User: An aspartate beside a strand of my target meets the binder through hydrogen bonds, packing and a salt bridge. The target is a Bacillaceae histidine phosphatase family protein.

Target sequence: METYIYMIRHCESPKEGGSEKSRGLTRKGKTDASKLTKLLIDADIEVFISSPYTRAILSIEELANKIGKDILIYENFKECKFSQEDKVIPNEQVYPLVERMFLNHDYAILGGETYKQCMDRAIFELERVLSNFKGKKVAISTHGFVMTLMISFFIKNIGFDFLVETSKPDVYLLKFNGVKLTEFNRIRREV

Starting minibinder: MSEELIERAMRSLGADSPEELFELLAAFERDGALIYSSRDITAAERRAVFRYLRREYGARRRR

In silico complex, binder last:
């Protein structure tokens, strides 16, 4: 009996705001969250999971509410902590950092997580999800780097280029037999 | 305890039985998971259901 994981990168979020955890969605991000709802409303998703970050919750909130489902909040699906402070890092700074992290899995700047640390916590949680919801259709709303790490754990050659190619939002369907990945597909609005 | 309330809690979390609902809620508590409640069930209602199910399906409590 297969478990379906709809792995979702959150919708567009502002570059500014008080904190990484609390920043919401842009106007475009909110519009795209409604489009995400239309994309997935007929997928028969039974369980909704999100990182604790507001932008991830808001990306699936309309969908979960329309079908009467709670959203489970799991800390370990939060974005990688890239630095000591809870600050929004501009793309021109974060992408070179992330590229380094893909090249050296033990690399981190002071106060940040390494690639290895982020992957280990995310995979730990994903395996619990697969155990708790065996045979169910599950949505997980999360973030670009941590999503890429989770996918890369099961699929060779997923790395920095994959992360650069994803959008906000983006949706991937992963099918599991137990903890073994058996299928991987990108789901898009136009497809 | 209302069967209707238990059924709403089951639907909100994708459980197929009260036993499965109890196991999920126990796992969430053990794992430190938070629940962002749907419009169909309040947090207080879910806590009431969990307390009831703990009594019915938990290994014999100390009491």
């Amino acid at each position: 009996m297969e478990t379906y994981i709809y792995m979702i990168r959150h919708c567009e979020s502002p570059k500014e705001g008080g904190s990484e955890k609390s920043r919401g969605l842009t106007r475009k991000g909110k519009t795209d969250a409604s489009k995400l709802t239309k994309l997935l409303i007929d997928a028969d998703i039974e369980v909704f999971i999100s990182s604790p970050y507001t932008r991830a919750i808001l990306s699936i909130e309309e969908l979960a509410n329309k079908i009467g489902k709670d959203i489970l909040i799991y800390e370990n699906f939060k974005e990688c902590k890239f630095s000591q402070e809870d600050k929004v890092i501009p793309n021109e700074q974060v992408y070179p950092l992330v590229e380094r992290m893909f090249l050296n899995h033990d690399y981190a700047i002071l106060g940040g997580e390494t690639y290895k640390q982020c992957m280990d916590r995310a995979i730990f949680e994903l395996e619990r999800v697969l155990s708790n919801f065996k045979g169910k259709k599950v949505a997980i709303s999360t973030h670009g780097f941590v999503m890429t790490l989770m996918i890369s754990f099961f699929i060779k050659n997923i790395g920095f280029d994959f992360l650069v190619e994803t959008s906000k939002p983006d949706v991937y369907l992963l099918k599991f037999n137990g903890v073994k990945l058996t299928e991987f597909n990108r789901i898009r609005r136009e497809v | 305890m209302s069967e209707e309330l238990i059924e709403r809690a089951m639907r909100s979390l994708g459980a197929d039985s009260p036993e499965e609902l109890f196991e999920l809620l126990a796992a969430f508590e053990r794992d430190g998971a938070l629940i962002y409640s749907s419009r169909d069930i309040t947090a207080a209602e879910r806590r009431a259901v969990f307390r009831y199910l703990r009594r019915e399906y938990g290994a014999r409590r100390r009491r």

Expert: That is target Asp70. Every structure and binding outcome here is computed rather than measured. Each design mutates the incumbent, the best binder so far, and is compared with it.

User: Does S12A+D31H strengthen binding? Binder Ser12 hydrogen-bonds to target Asp70, and binder Asp31 salt-bridges target Arg128.

Expert: No, predicted binding gets weaker, and no reliable pose emerges. Losing either the hydroxyl or the negative charge could explain it.

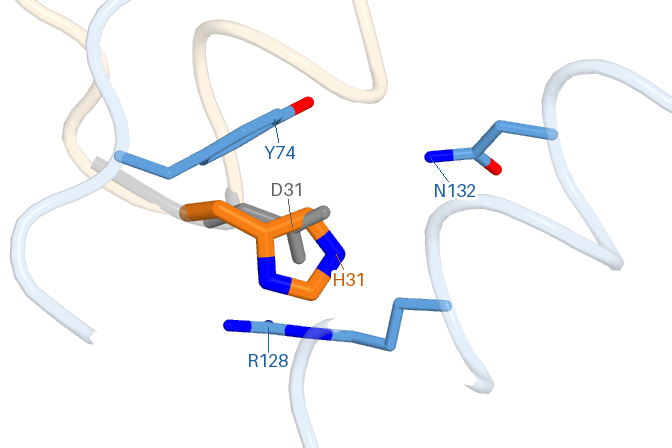
D31H is overlaid on the earlier pose, old side chain gray and new orange, with target Tyr74, Arg128 and Asn132 blue. Throughout, dashed lines are the polar contacts of just the one model drawn; the description keeps to bonds found in a majority of the models.

User: Judge A33V+Y36R+R39P: does binding drop? Binder Ala33 touches target Tyr74, binder Tyr36 contacts target Ile57, Glu61, Ile71 and Ile73, and binder Arg39 grazes target Asn65.

Expert: Yes, it drops in the prediction. The binder's placement is uncertain, and no single mutation can be blamed.

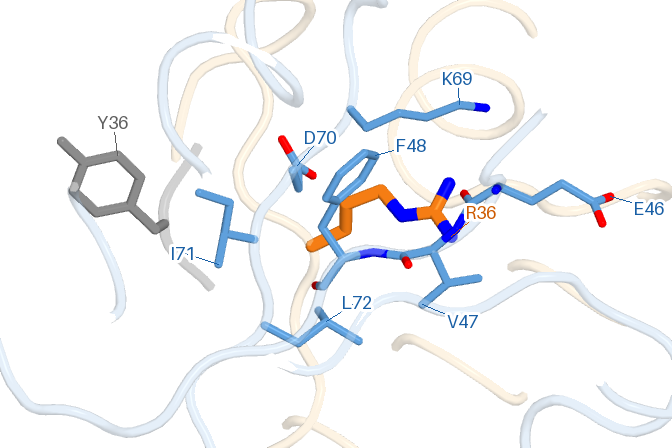
Y36R is overlaid on the earlier pose near target Asp70, Ile71 and Leu72.

User: Is L34E+Y36R predicted to bind more strongly? Binder strand residues Leu34 and Tyr36 pair backbones with target Ile73 and Ile71.

Expert: Yes, it appears stronger and becomes the incumbent. The pairing persists, binder Glu34 still rests against target Ile73, and binder Arg36 salt-bridges target Glu61, where tyrosine made a hydrogen bond. That charge pairing may help, though the same arginine was in the previous, weaker design, so context matters.

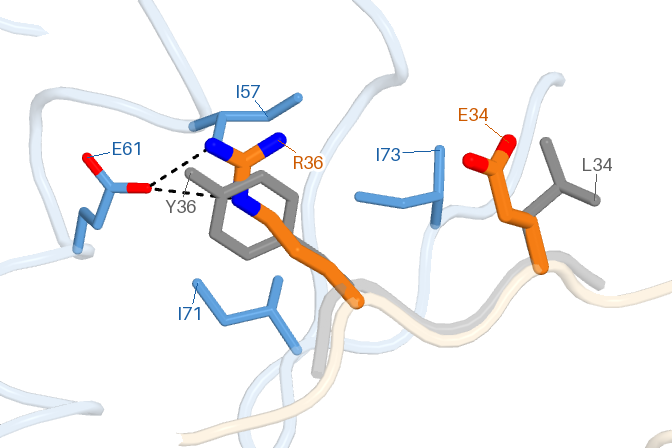
L34E+Y36R is shown with target Ile57, Glu61, Ile71 and Ile73.

User: Should L13P+D16P+E20Q go into affinity maturation? Binder Leu13 lies against target Asp70, while binder Asp16 and Glu20 salt-bridge target Lys136.

Expert: No; it seems to undermine predicted binding severely, leaving no dependable pose. Proline may distort the first helix, and both acids facing the lysine disappear.

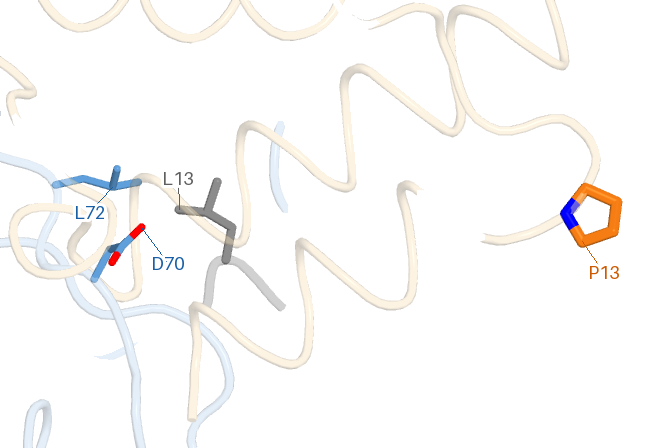
L13P is overlaid on the earlier pose near target Asp70 and Leu72.

User: Up, down, or flat after G14E+I35F? Binder Gly14's backbone hydrogen-bonds to target Lys136, and binder Ile35 contacts target Asp70 and Leu72.

Expert: Far down, by prediction, with the docking unresolved. The loop may need glycine's flexibility, or phenylalanine may crowd the strand.

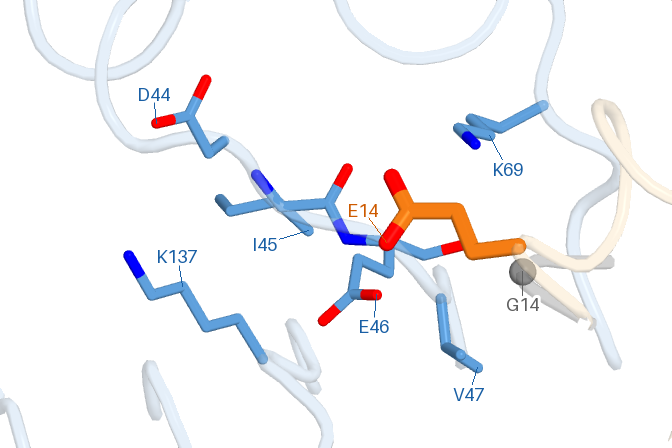
G14E is overlaid on the earlier pose near target Glu46, Val47 and Lys69.

User: Does E34L+R36M+R39E strengthen binding? Binder Glu34, Arg36 and Arg39 meet target Ile73, Glu61 and, faintly, Asn65.

Expert: No, predicted binding gets much weaker, without a trustworthy pose. Methionine cannot salt-bridge target Glu61, a plausible cost, although its effect is not isolated.

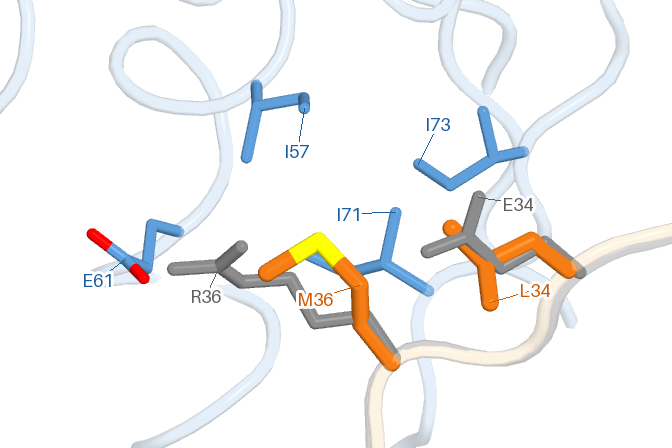
E34L+R36M is shown with target Ile57, Glu61, Ile71 and Ile73.

User: Judge L24S+S38W: does binding drop? Binder Leu24 touches target Asn132 and Phe133; binder Ser38 sits against target Gly68 and Lys69 and hydrogen-bonds to Asp70.

Expert: Yes, modelled binding drops sharply, and placement is uncertain. Serine may give up hydrophobic packing, while tryptophan may be too large beside the target loop.

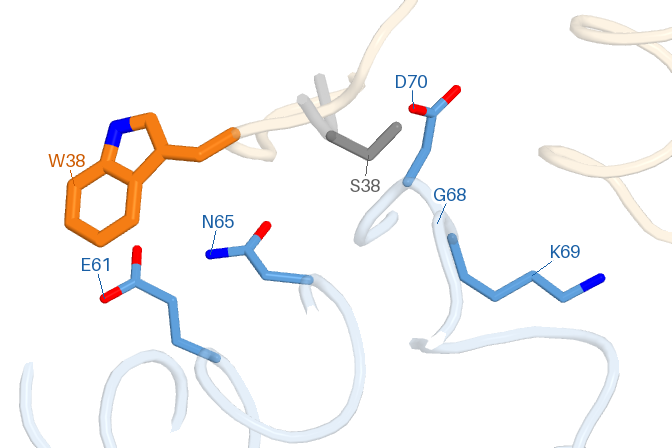
S38W is overlaid on the earlier pose near target Gly68, Lys69 and Asp70.

User: Is G14E+A27L predicted to bind more strongly? Binder Gly14 bonds to target Lys136, and binder Ala27, on the second helix, skims target Asn132.

Expert: No, it appears far weaker, with no settled pose. Both designs containing G14E fare badly, suggesting that glycine matters, though neither tests it alone.

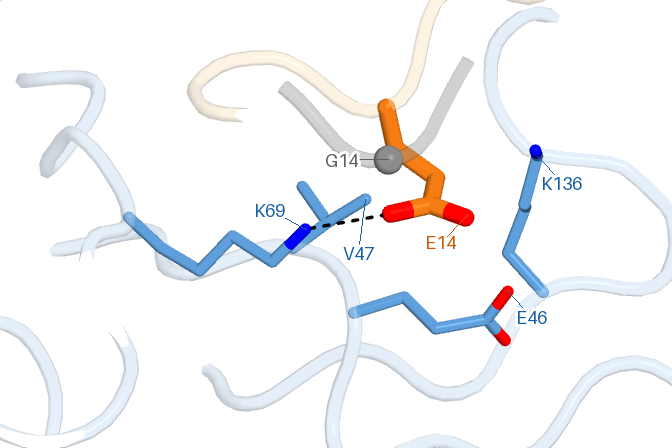
G14E is shown with target Glu46, Val47, Lys69 and Lys136.

User: Should L24H+R36P go forward? Binder Leu24 contacts target Asn132 and Phe133; binder Arg36 bonds to target Glu61 and Ile71.

Expert: No; predicted binding suffers greatly, and the pose is unreliable. Proline lacks both the charge and the backbone NH used in strand pairing, and histidine may suit the phenylalanine less than leucine does.

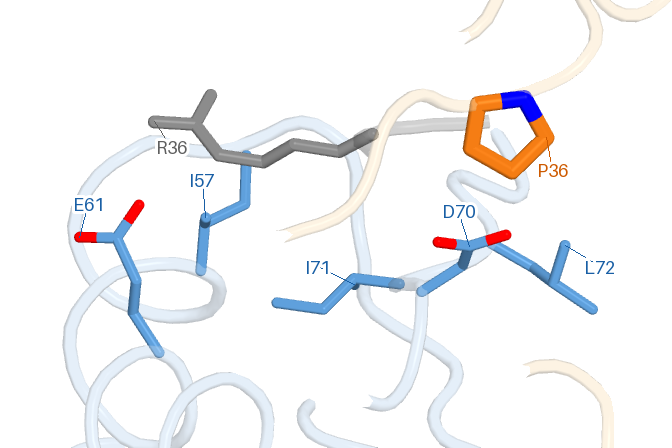
R36P is overlaid on the earlier pose near target Ile57, Glu61 and Ile71.

User: Up, down, or flat after F28L+A33V+Y52E? Binder Phe28, on the second helix, touches target Leu72 and Phe133, and binder loop residue Ala33 touches target Tyr74. Binder Tyr52, on the third helix, lacks a consistent contact.

Expert: Far up, by prediction, making this the incumbent. Binder Leu28 keeps only target Leu72, binder Val33 reaches both Leu72 and Tyr74, and binder Glu52 finds no lasting partner. A better hydrophobic fit around target Leu72 seems likely, though credit cannot be divided.

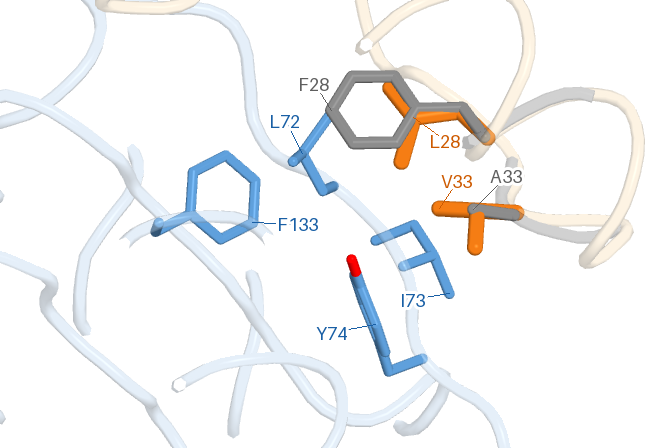
F28L+A33V is shown with target Leu72, Ile73, Tyr74 and Phe133.

User: Does R11E+S37H+D40H strengthen binding? Binder Arg11's backbone hydrogen-bonds to target Lys69; binder loop residues Ser37 and Asp40 brush target Asp70 and Gly68.

Expert: No, predicted binding gets much weaker. Binder Glu11 keeps the bond, and His37 stays marginal. Binder His40 contacts target Gly68 and bonds to Asn65's backbone, but binder Ser38 loses its packing against target Gly68 and Lys69. The new contacts may come at the expense of loop fit.

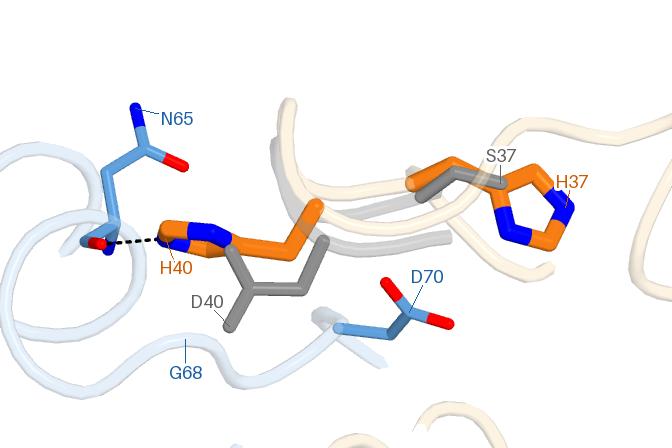
S37H+D40H is shown with target Asn65, Gly68 and Asp70.

User: Judge A15Q+L28V: does binding drop? Binder loop residue Ala15 grazes target Lys136, and binder Leu28 contacts target Leu72.

Expert: No, predicted binding holds about steady, and the incumbent stays. Binder Gln15 and Val28 make only faint contacts, and binder Asp31 loses packing against target Arg128. Binder Leu13 now reaches target Leu72, perhaps compensating.

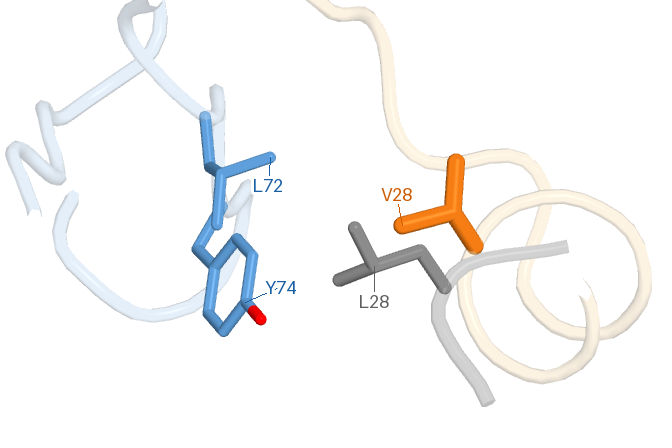
L28V is shown with target Leu72 and Tyr74.

User: Is R39P+E52Y predicted to bind more strongly? Binder Arg39 only skims target Asn65, and binder Glu52 has no regular partner.

Expert: Yes, it appears stronger and becomes the incumbent. Binder Pro39 settles against target Asn65 and may stiffen its own loop, although it also featured in an earlier, weaker design. Restored binder Tyr52 makes no stable target contact but could help the fold.

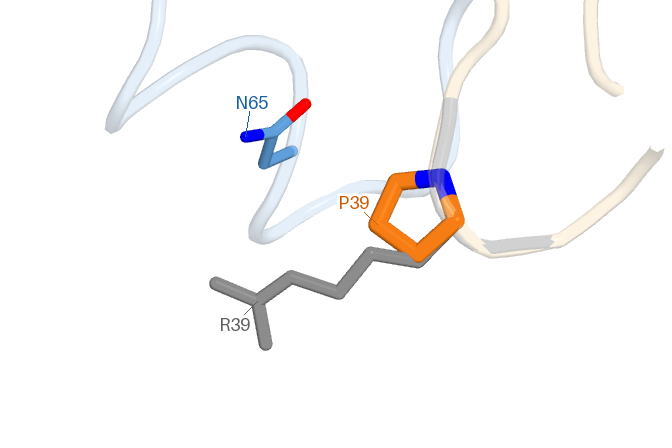
R39P is shown with target Asn65.

User: Should E34P+R36Y+P39R go into affinity maturation? Binder Glu34 pairs with target Ile73, binder Arg36 salt-bridges target Glu61, and binder Pro39 touches target Asn65.

Expert: No; it seems to undermine predicted binding. Strand pairing and the Asn65 contact survive, and tyrosine packs more broadly, but a hydrogen bond replaces the salt bridge. This again suggests that target Glu61 prefers a positive partner.

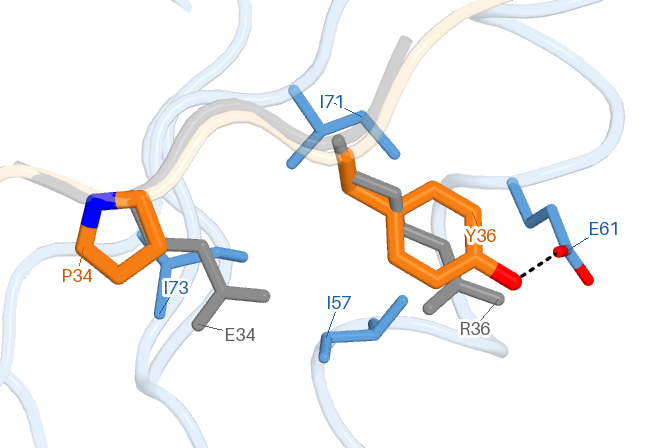
E34P+R36Y is shown with target Ile57, Glu61, Ile71 and Ile73.

User: Up, down, or flat after L13F+E20D? Binder Leu13 touches target Asp70, and binder Glu20 reaches from the second helix to target Lys136.

Expert: Far down, as modelled. Binder Phe13 adds contact with target Leu72, but binder Asp20 loses the salt bridge, probably because it is shorter. The ring's bulk could also contribute.

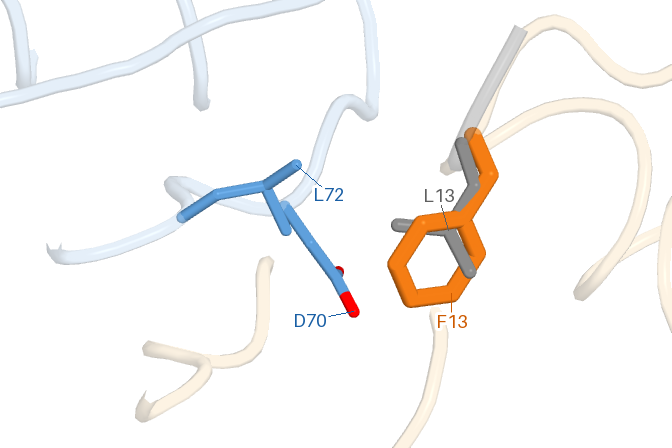
L13F is shown with target Asp70 and Leu72.

User: Does R11K+E20D+S37A strengthen binding? Binder Arg11, Glu20 and Ser37 meet target Lys69, Lys136 and, lightly, Asp70.

Expert: No, predicted binding gets weaker. Binder Lys11 and Ala37 preserve the old contacts, while binder Asp20 again misses target Lys136, making that loss the likeliest cause.

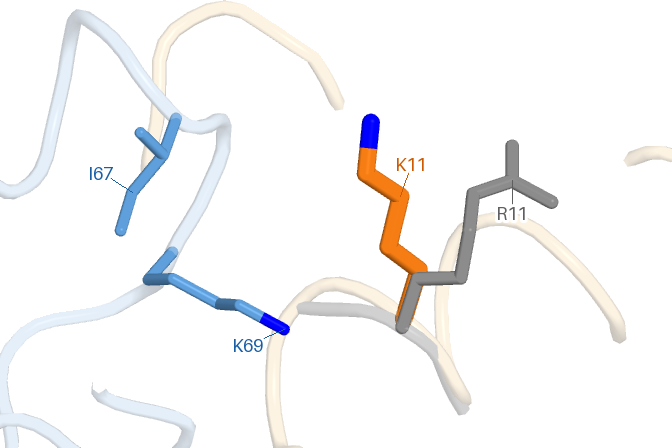
R11K is shown with target Ile67 and Lys69.

User: Judge D31W+S38Q: does binding drop? Binder Asp31 salt-bridges target Arg128, and binder Ser38 nestles against target Gly68, Lys69 and Asp70.

Expert: Yes, computed binding drops steeply, with no convincing pose. Either losing the acid or enlarging the serine could be responsible.

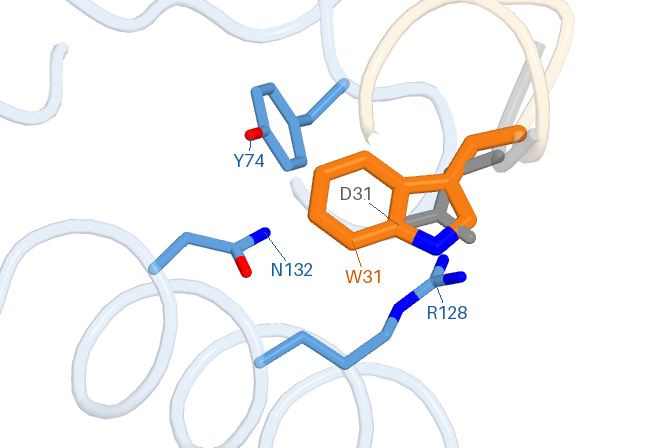
D31W is overlaid on the earlier pose near target Tyr74, Arg128 and Asn132.

User: Is R11Q+A27K predicted to bind more strongly? Binder Arg11 bonds to target Lys69, and binder Ala27 grazes target Asn132.

Expert: No, it appears comparable, so the incumbent stays. Binder Gln11 keeps the bond through its backbone, and binder Lys27 remains peripheral, which probably explains the tolerance.

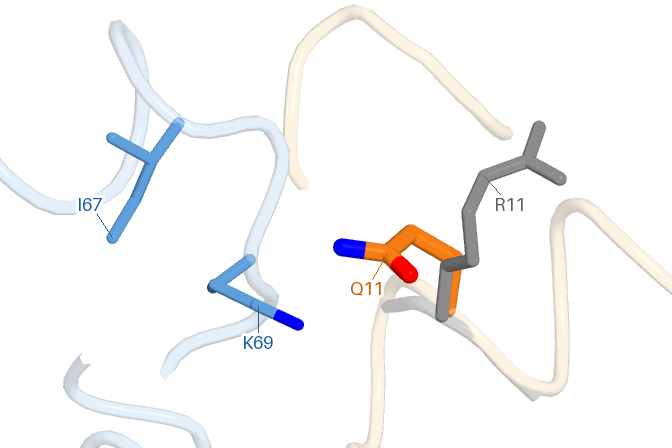
R11Q is shown with target Ile67 and Lys69.

User: Which design is best overall?

Expert: The one carrying F28L+A33V+L34E+Y36R+R39P, predicted to bind far better than the start, with a confidently modelled interface: MSEELIERAMRSLGADSPEELFELLAALERDGVEIRSSPDITAAERRAVFRYLRREYGARRRR

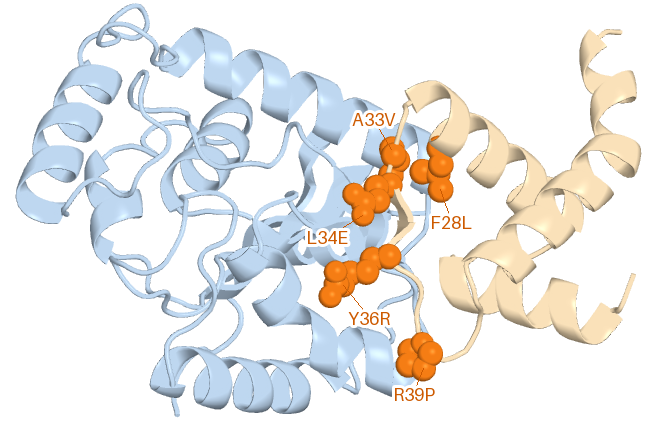
The final complex shows the target pale blue and the binder pale orange, with side chains that differ from the start as orange spheres.

User: What does this target want from a binder?

Expert: The predictions favor a binder strand, residues 34 to 36, paired with target Ile71 and Ile73, and aliphatic side chains at binder 28, 33 and 35 around target Leu72. Binder Leu24 covers target Phe133, and binder Pro39 meets target Asn65. They favor complementary charges too: binder Arg36, Asp31 and Arg46 facing target Glu61, Arg128 and Asp70, respectively, and binder Asp16 and Glu20 facing target Lys136.

Because mutations come in groups, individual preferences remain inferences. On the binder, the predictions favor keeping Gly14 and the small, polar Ser12 and Ser38, while avoiding a shorter acid at 20, loss of charge at 31 or 36, polar replacements at 24, and proline in the first helix.